Mutating a minibinder against an Aeropyrum DUF2299 protein

The target is a DUF2299 domain-containing protein from Aeropyrum. Its binding site consists mainly of beta strands and neighboring loops, with a small contribution from a helix.

Target sequence: MDEPLDLKNKILAWLADEFNVSVKSLPKNAPLDWAIKAETQAPVKVALVIQKPRGRDVVAVTIGIALSQKHREALSKLGPGAREEFAVSLVRDLIALCPHCRVIAQPNPRDLQTILISRELYSDSLTRQSLIDASVTLVNMFLVTVLKLNQLSQTVRAPRGVDEGYM

Starting helical minibinder: MSDFFKELKELLKKDDDSNRKVFRRLQKALHKLIEKAMEENDEEATDFFQLLNMFLYSYQQSGGTPGDGKAVVDFFSEMMKEFKKEEKQ

Predicted starting complex, target first:
């Protein structure tokens, strides 16, 4: 039964080769043992959060992808059915990329504002390889999401903008 | 907003159904805060509210008990206090 601190230090060391990592400060009553922010070092910054829920033997690798104003404007120019179809199609493509991930369109597919992606790994079987594989997979899912959103903006003749979205 | 969190804590005292209502209200508030932060091009606020959104999702996946709602509200309240202090510097 590993101490959460020992696991945290191991994860920091494993991630540091590929990511800029930092430990997030948490209030003392947090229901998490710790949380780590990991950012890619490539020209496009992608931020993941790796967190250890208190009392659960899992590590959650997560990413939140917020649509830019230009992406939301492009979606709003579609009819309601096309809006939902785009969101459902995107979620389906992401699930196909990672069947072990949870992929959530928030607040709902008809009013898409954020895509949340989460992968839970059991702490007692976590390896450097499984952590890096999950992390890179989520980064790739982020990139696919941004590419599809950017294509939508270009097709609907949205104003030129890559301001809030990466890529 | 301090009054918002006080309202959520009062809601939790009502019954077991309250956890679901509190989580739903927190989600709605976070989405509005993210939308506003992005509209204002406030990258720091956007990142912070997305971080909270990821934490809320993790709480929901753990299948909370009757006491989890209070812990979630207290946690979010403390995180918001820390964010406001840094913003005002």

All structures and changes in binding here come from computation, not measurement. Each round mutates the working design, meaning the best binder so far, and is judged against it.

Q: Round 1 tries L51K+S58T. On binder helix 3, Leu51 rests against target Lys24 and Val49, while Ser58 hydrogen-bonds to target Gln51. Does the variant gain or lose affinity?

A: It loses predicted affinity and is dropped. No reliable bound structure emerges. A charged lysine may suit the target's nonpolar Val49 poorly, but the threonine could also contribute.

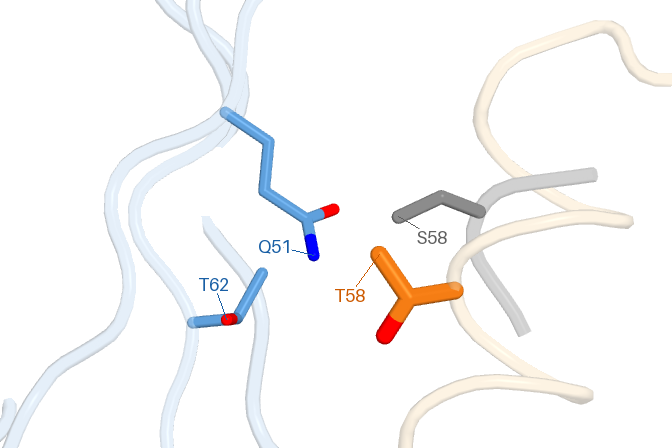
S58T near target Gln51 and Thr62, with the old side chain gray, the new one orange and target residues blue. The close-ups each come from a single predicted structure, whose polar contacts are dashed; a bond that most other predictions lack is treated as absent in the text.

Q: Round 2 tries M38Q+M79I. Binder Met38, on helix 2, touches target Ala66 and Ser68; binder Met79, on helix 4, touches target Pro27. Does the pair help or harm binding?

A: It harms predicted binding, so the starting design stays. The variant's placement is uncertain. Polar glutamine or branched isoleucine may fit less well than flexible, nonpolar methionine.

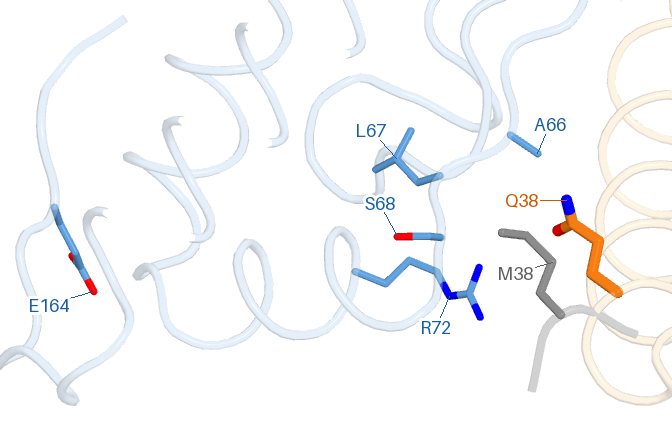
M38Q near target Ala66, Leu67, Ser68 and Arg72.

Q: Round 3 tries S58V+S62A on helix 3. Binder Ser58 hydrogen-bonds to target Gln51, and binder Ser62 grazes target Arg56. Is it true that this would impair recognition?

A: Not true; recognition is predicted to improve, and both mutations enter the working design. Val58 sits against target Gln51 and Ala60, Ala62 meets target Arg56 more fully, and binder Met54 adds target Gly64. Closer nonpolar packing plausibly outweighs the lost hydrogen bond, though neither mutation can be credited alone.

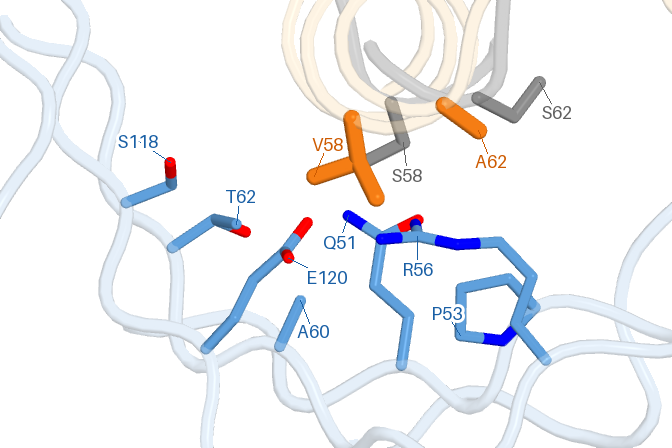
S58V+S62A near target Gln51, Arg56 and Ala60.

Q: Round 4 tries L51V+F75K. Binder Leu51 touches target Val49, while Phe75, on binder helix 4, lies against target loop residues Leu26, Pro27, Ala30 and Pro31. Is the change neutral?

A: No, it is predicted to be strongly detrimental and is discarded. There is no dependable bound arrangement to inspect. Lysine probably replaces the ring poorly against this nonpolar loop, and the shorter valine may lack leucine's reach.

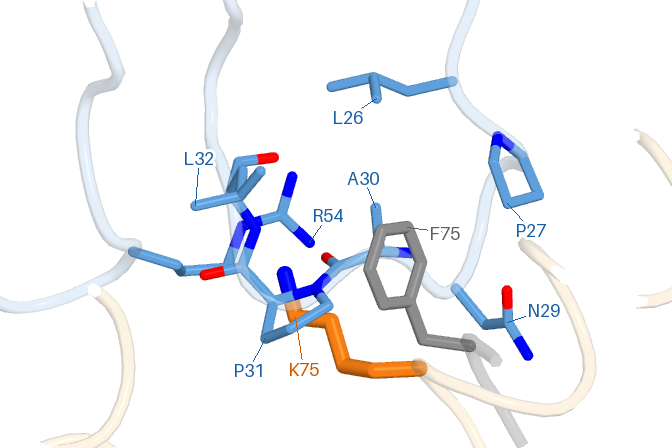
F75K laid onto the earlier design's pose, near target Leu26, Pro27, Ala30 and Pro31.

Q: Round 5 tries E35I on helix 2, where binder Glu35 only brushes target Gln113. Does affinity rise or fall?

A: Predicted affinity rises, and E35I is kept. Ile35 nestles against target Arg72 and Gln113, probably covering the carbon portions of these long polar side chains. A nearby arginine need not call for an acidic partner.

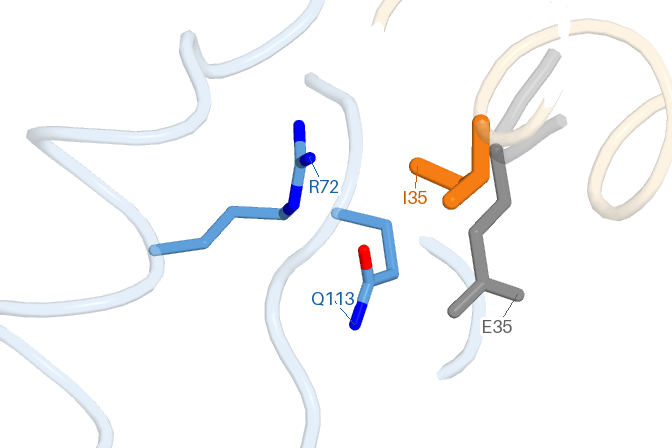
E35I beside target Arg72 and Gln113.

Q: Round 6 tries M54I+Y57F on helix 3, facing the strands. Binder Met54 touches target Val49, Thr62, Ile63 and Gly64; binder Tyr57 touches target Ile104, Leu116 and Ser118. Does this help or harm?

A: Neither, really; predicted binding is about the same, and the working design stands. Ile54 gives up target Ile63, while Phe57 adds target Ile117. Binder Tyr59 gains a hydrogen bond to the backbone of target Pro31, but binder Asn53 loses target Leu116. These exchanges may simply cancel.

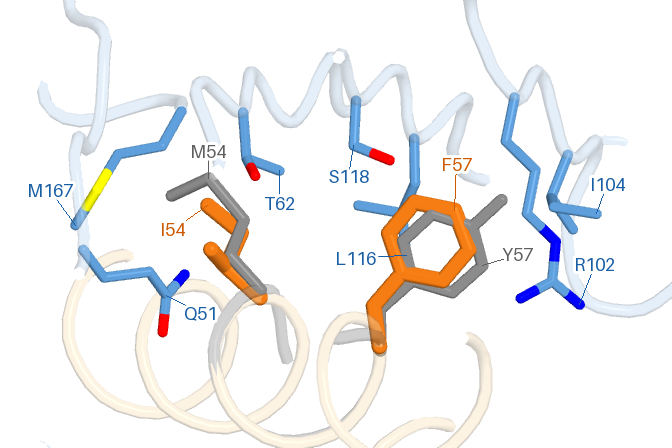
M54I+Y57F near target Thr62, Ile104, Leu116 and Ser118.

Q: Round 7 tries Q50E+A62E on helix 3, where binder Gln50 meets target Gly64 and binder Ala62 meets target Arg56. The claim is that this would impair recognition. True?

A: Not true; computed recognition stays steady, and neither mutation is adopted. Glu50 only skims target Gly64 and Ala66. Glu62 touches target Arg56 without a salt bridge, perhaps explaining why the opposite charge brings no evident reward. The backbone of binder Met54 gains a hydrogen bond to target Gln51, while binder Asn53 loses target Leu116.

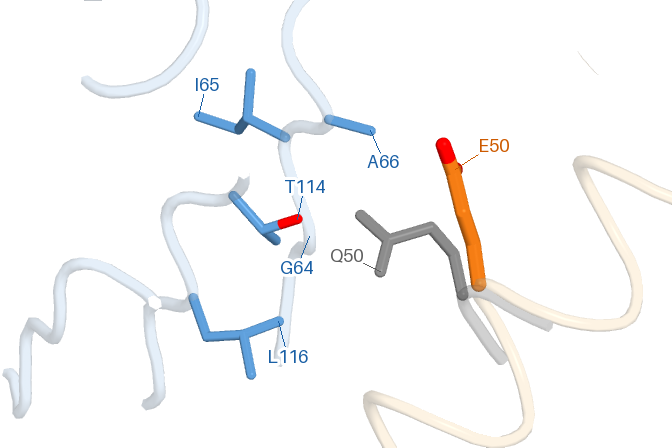
Q50E near target Gly64, Ile65 and Ala66.

Q: Round 8 tries H31F+I35D+Q50Y+Q61S. On binder helix 2, His31 touches target Gln106, and Ile35 touches target Arg72 and Gln113. On helix 3, Gln50 meets target Gly64, while Gln61 touches target Arg102 and hydrogen-bonds to target Ser118. Is this set neutral?

A: No, predicted binding is far worse, and the set is rejected. The binder cannot be placed with confidence. Aspartate may undo Ile35's packing, or the new rings may crowd the interface, but the mutations' effects cannot be separated.

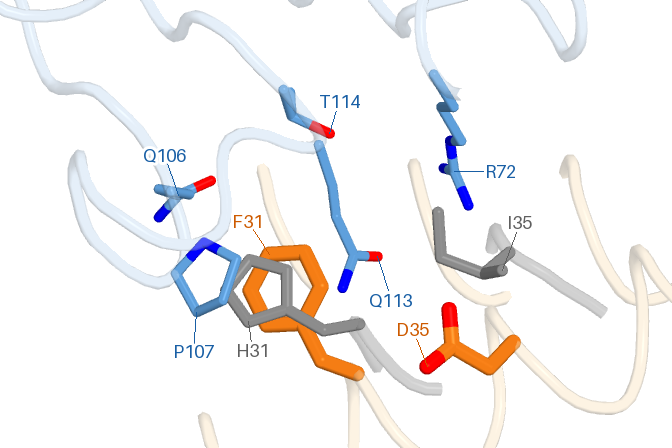
H31F+I35D near target Arg72, Gln106 and Gln113.

Q: Round 9 tries E78Q on helix 4, where binder Glu78 touches target Pro27 and Asn29. Is affinity gained or lost?

A: Modelled affinity falls, so the working design keeps Glu78. Gln78 retains target Pro27 but not Asn29. The side chains are similar in size, so the missing charge or that lost contact may be responsible.

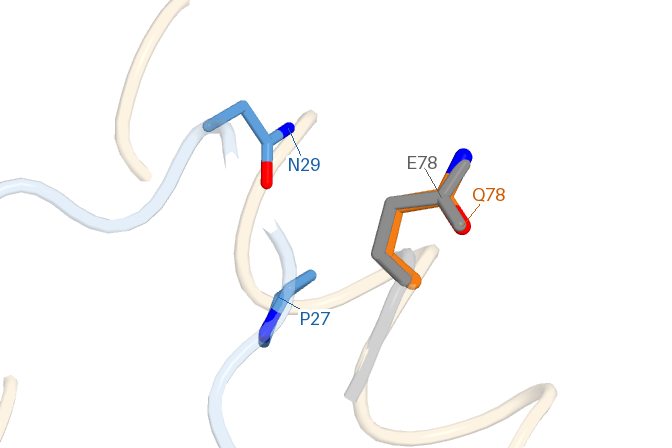
E78Q beside target Pro27 and Asn29.

Q: Round 10 tries M54I+Y57F+Q61L+A71E. Binder Met54 and Tyr57 lie on the strands as in round 6, and binder Gln61 touches target Arg102 and hydrogen-bonds to target Ser118. Ala71, on binder helix 4, has no steady target contact. Does the combination help or harm?

A: It helps predicted binding, and all four mutations are carried forward. Ile54 touches target Val49 and Thr62, while Phe57 spans target Thr62, Ile104, Leu116, Ile117 and Ser118. Leu61 keeps target Arg102 but loses the hydrogen bond, and Glu71 grazes target Pro31. Binder Phe75 adds target Leu32, while binder Asn53 loses target Leu116. Since M54I+Y57F alone is neutral, the gain seems to need Q61L, A71E or both, perhaps by extending the nonpolar packing.

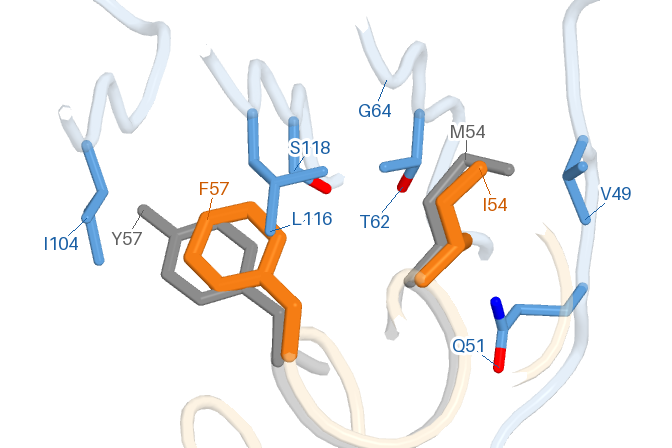
M54I+Y57F near target Val49, Thr62, Ile104 and Leu116.

Q: Round 11 tries H31N+E78Q. Binder His31 now hydrogen-bonds to target Gln106 and rests against it and Pro107; binder Glu78 touches target Pro27 and Asn29. Is it true that recognition would suffer?

A: Not true; it is expected to improve, and both mutations are kept. Asn31 hydrogen-bonds to target Gln106 and Thr114, while Gln78 again touches only target Pro27. Because E78Q alone is unfavorable in round 9, the small amide at 31 is the likelier source of the gain, though the working design has since changed.

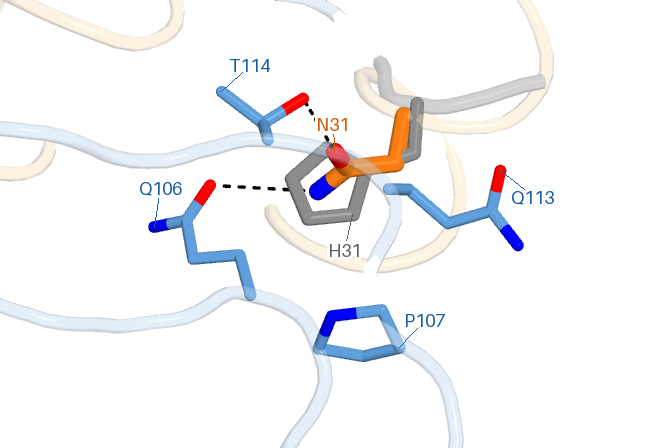
H31N near target Gln106, Pro107 and Thr114.

Q: Round 12 tries F55L on helix 3, where binder Phe55 sits among target Leu26, Leu32, Ala35 and Gln51. Is this neutral for binding?

A: No, it is predicted to be detrimental, and Phe55 stays. Leu55 makes only glancing contact with target Leu32 and Gln51. Binder Leu51 and Ile54 pick up target Lys24 and Gly64, respectively, without making up the loss. Leucine is hydrophobic but apparently too small for this pocket.

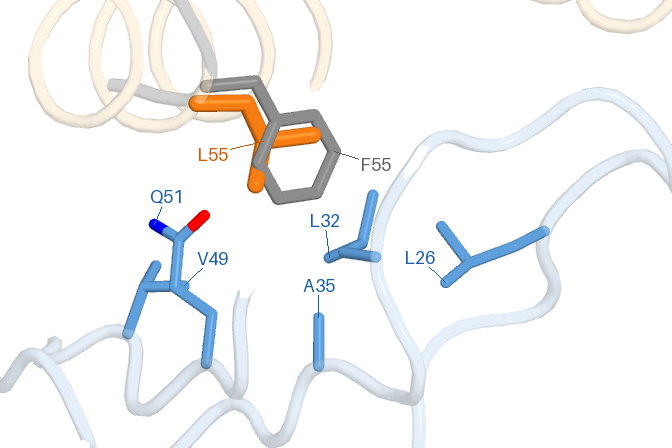
F55L among target Leu26, Leu32, Ala35 and Gln51.

Q: Round 13 tries Q50M, where binder Gln50 lies over target Gly64. Does the variant gain or lose affinity?

A: Neither; predicted affinity is conserved, and Gln50 remains. Met50 covers target Gly64 and Ala66, but binder Phe57 loses target Thr62, which may offset the extra packing.

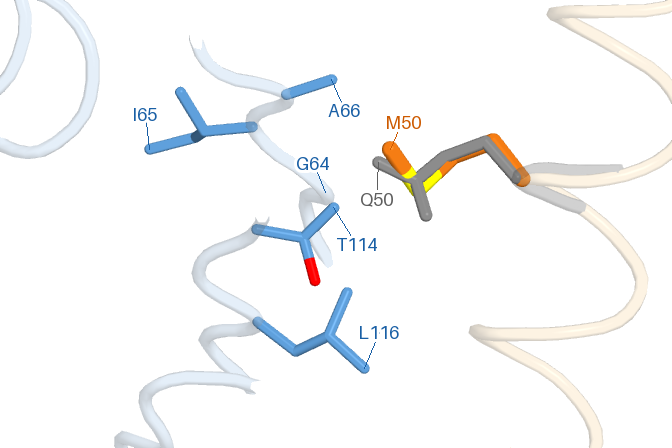
Q50M near target Gly64, Ile65 and Ala66.

Q: Round 14 tries D16S+E82M. Neither Asp16, in a binder loop, nor Glu82, on binder helix 4, contacts the target consistently. Does this help or harm?

A: Neither, by prediction, so the pair is left out. Ser16 still has no steady contact, while Met82 reaches target Ser25, Leu26 and Pro27. Binder Leu51 adds target Lys24, and binder Gln78 adds target Asn29. The contacts do not explain why no benefit follows.

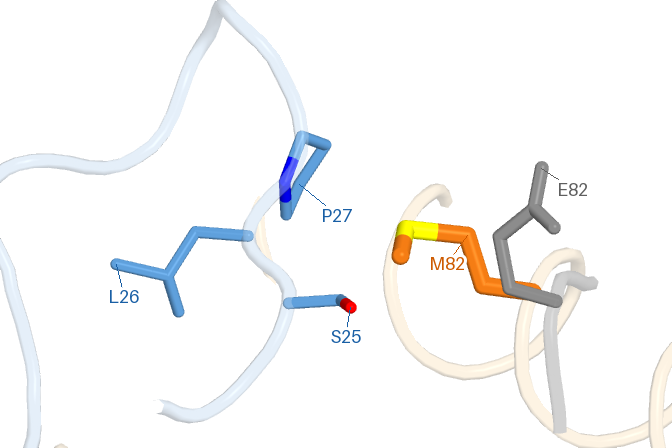
E82M beside target Ser25, Leu26 and Pro27.

Q: Round 15 tries E39D+E82M. Binder Glu39, on helix 2, forms a salt bridge with target Arg72, while binder Glu82 has no steady target partner. Would this impair recognition?

A: No, modelled recognition holds steady, and the working design is unchanged. The shorter Asp39 preserves the salt bridge, and binder Met82, Leu51 and Gln78 gain the same contacts as in round 14. Extra coverage of this loop edge seems to count for little.

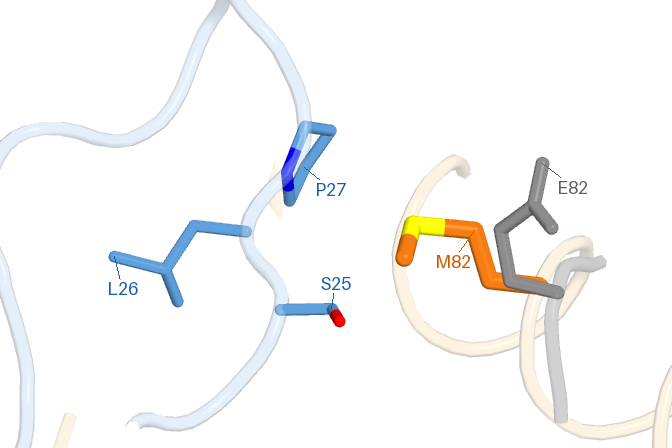
E82M with target Ser25, Leu26 and Pro27.

Q: Round 16 tries K36E+Y59V. Binder Lys36, on helix 2, has no lasting target contact; binder Tyr59, on helix 3, leans on target Pro31. Is the change neutral?

A: No, it is computed to be detrimental and is not kept. Glu36 finds no steady partner, and Val59 still touches target Pro31. Binder Asp74 loses a backbone hydrogen bond with target Asn29, binder Phe75 trades target Leu32 for Leu26, and binder Leu51 and Ile54 add target Lys24 and Gly64, respectively. Removing the ring may disturb the fit against the loop, though the charge reversal could also matter.

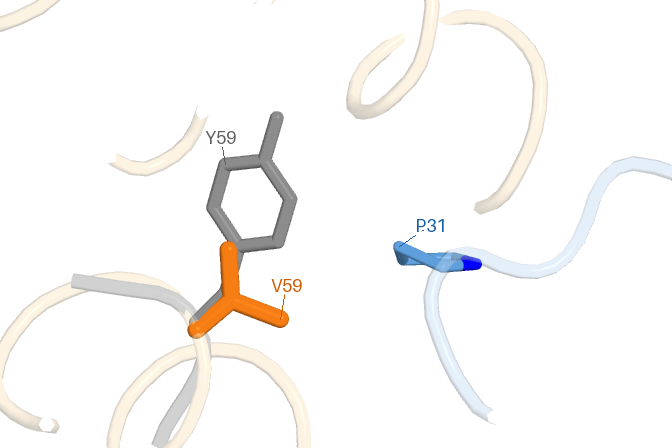
Y59V beside target Pro31.

The best design overall comes from round 11. It carries H31N+E35I+M54I+Y57F+S58V+Q61L+S62A+A71E+E78Q, has a confidently modelled interface, and is predicted to bind far better than the start.

Final sequence: MSDFFKELKELLKKDDDSNRKVFRRLQKALNKLIIKAMEENDEEATDFFQLLNIFLFVYQLAGGTPGDGKEVVDFFSQMMKEFKKEEKQ

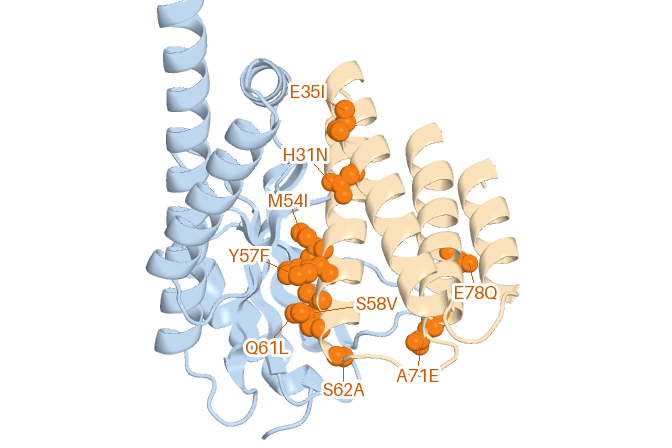
The final complex, with the target pale blue, the binder pale orange and side chains that differ from the start as orange spheres.

Against this target, the predictions favor a largely nonpolar face on binder helix 3, laid over the strands: Leu51, Ile54, Phe57, Val58, Leu61 and Ala62, mostly judged in combination, plus the large Phe55 ring between loop and strand. They also favor keeping binder aromatics at 59 and 75 against the target loop containing Pro27 and Pro31. On binder helix 2, the favored arrangement is a small amide at 31 for target Gln106 and Thr114, a branched hydrophobe at 35 for target Arg72 and Gln113, and either acid at 39 for that same arginine.

The predictions discourage shrinking binder Phe55 and, less certainly because the mutations come in groups, placing charges at 35, 51 or 75, removing the ring at 59, or replacing the methionines at 38 and 79. Added contact from binder positions 50 and 82 brings no clear predicted gain.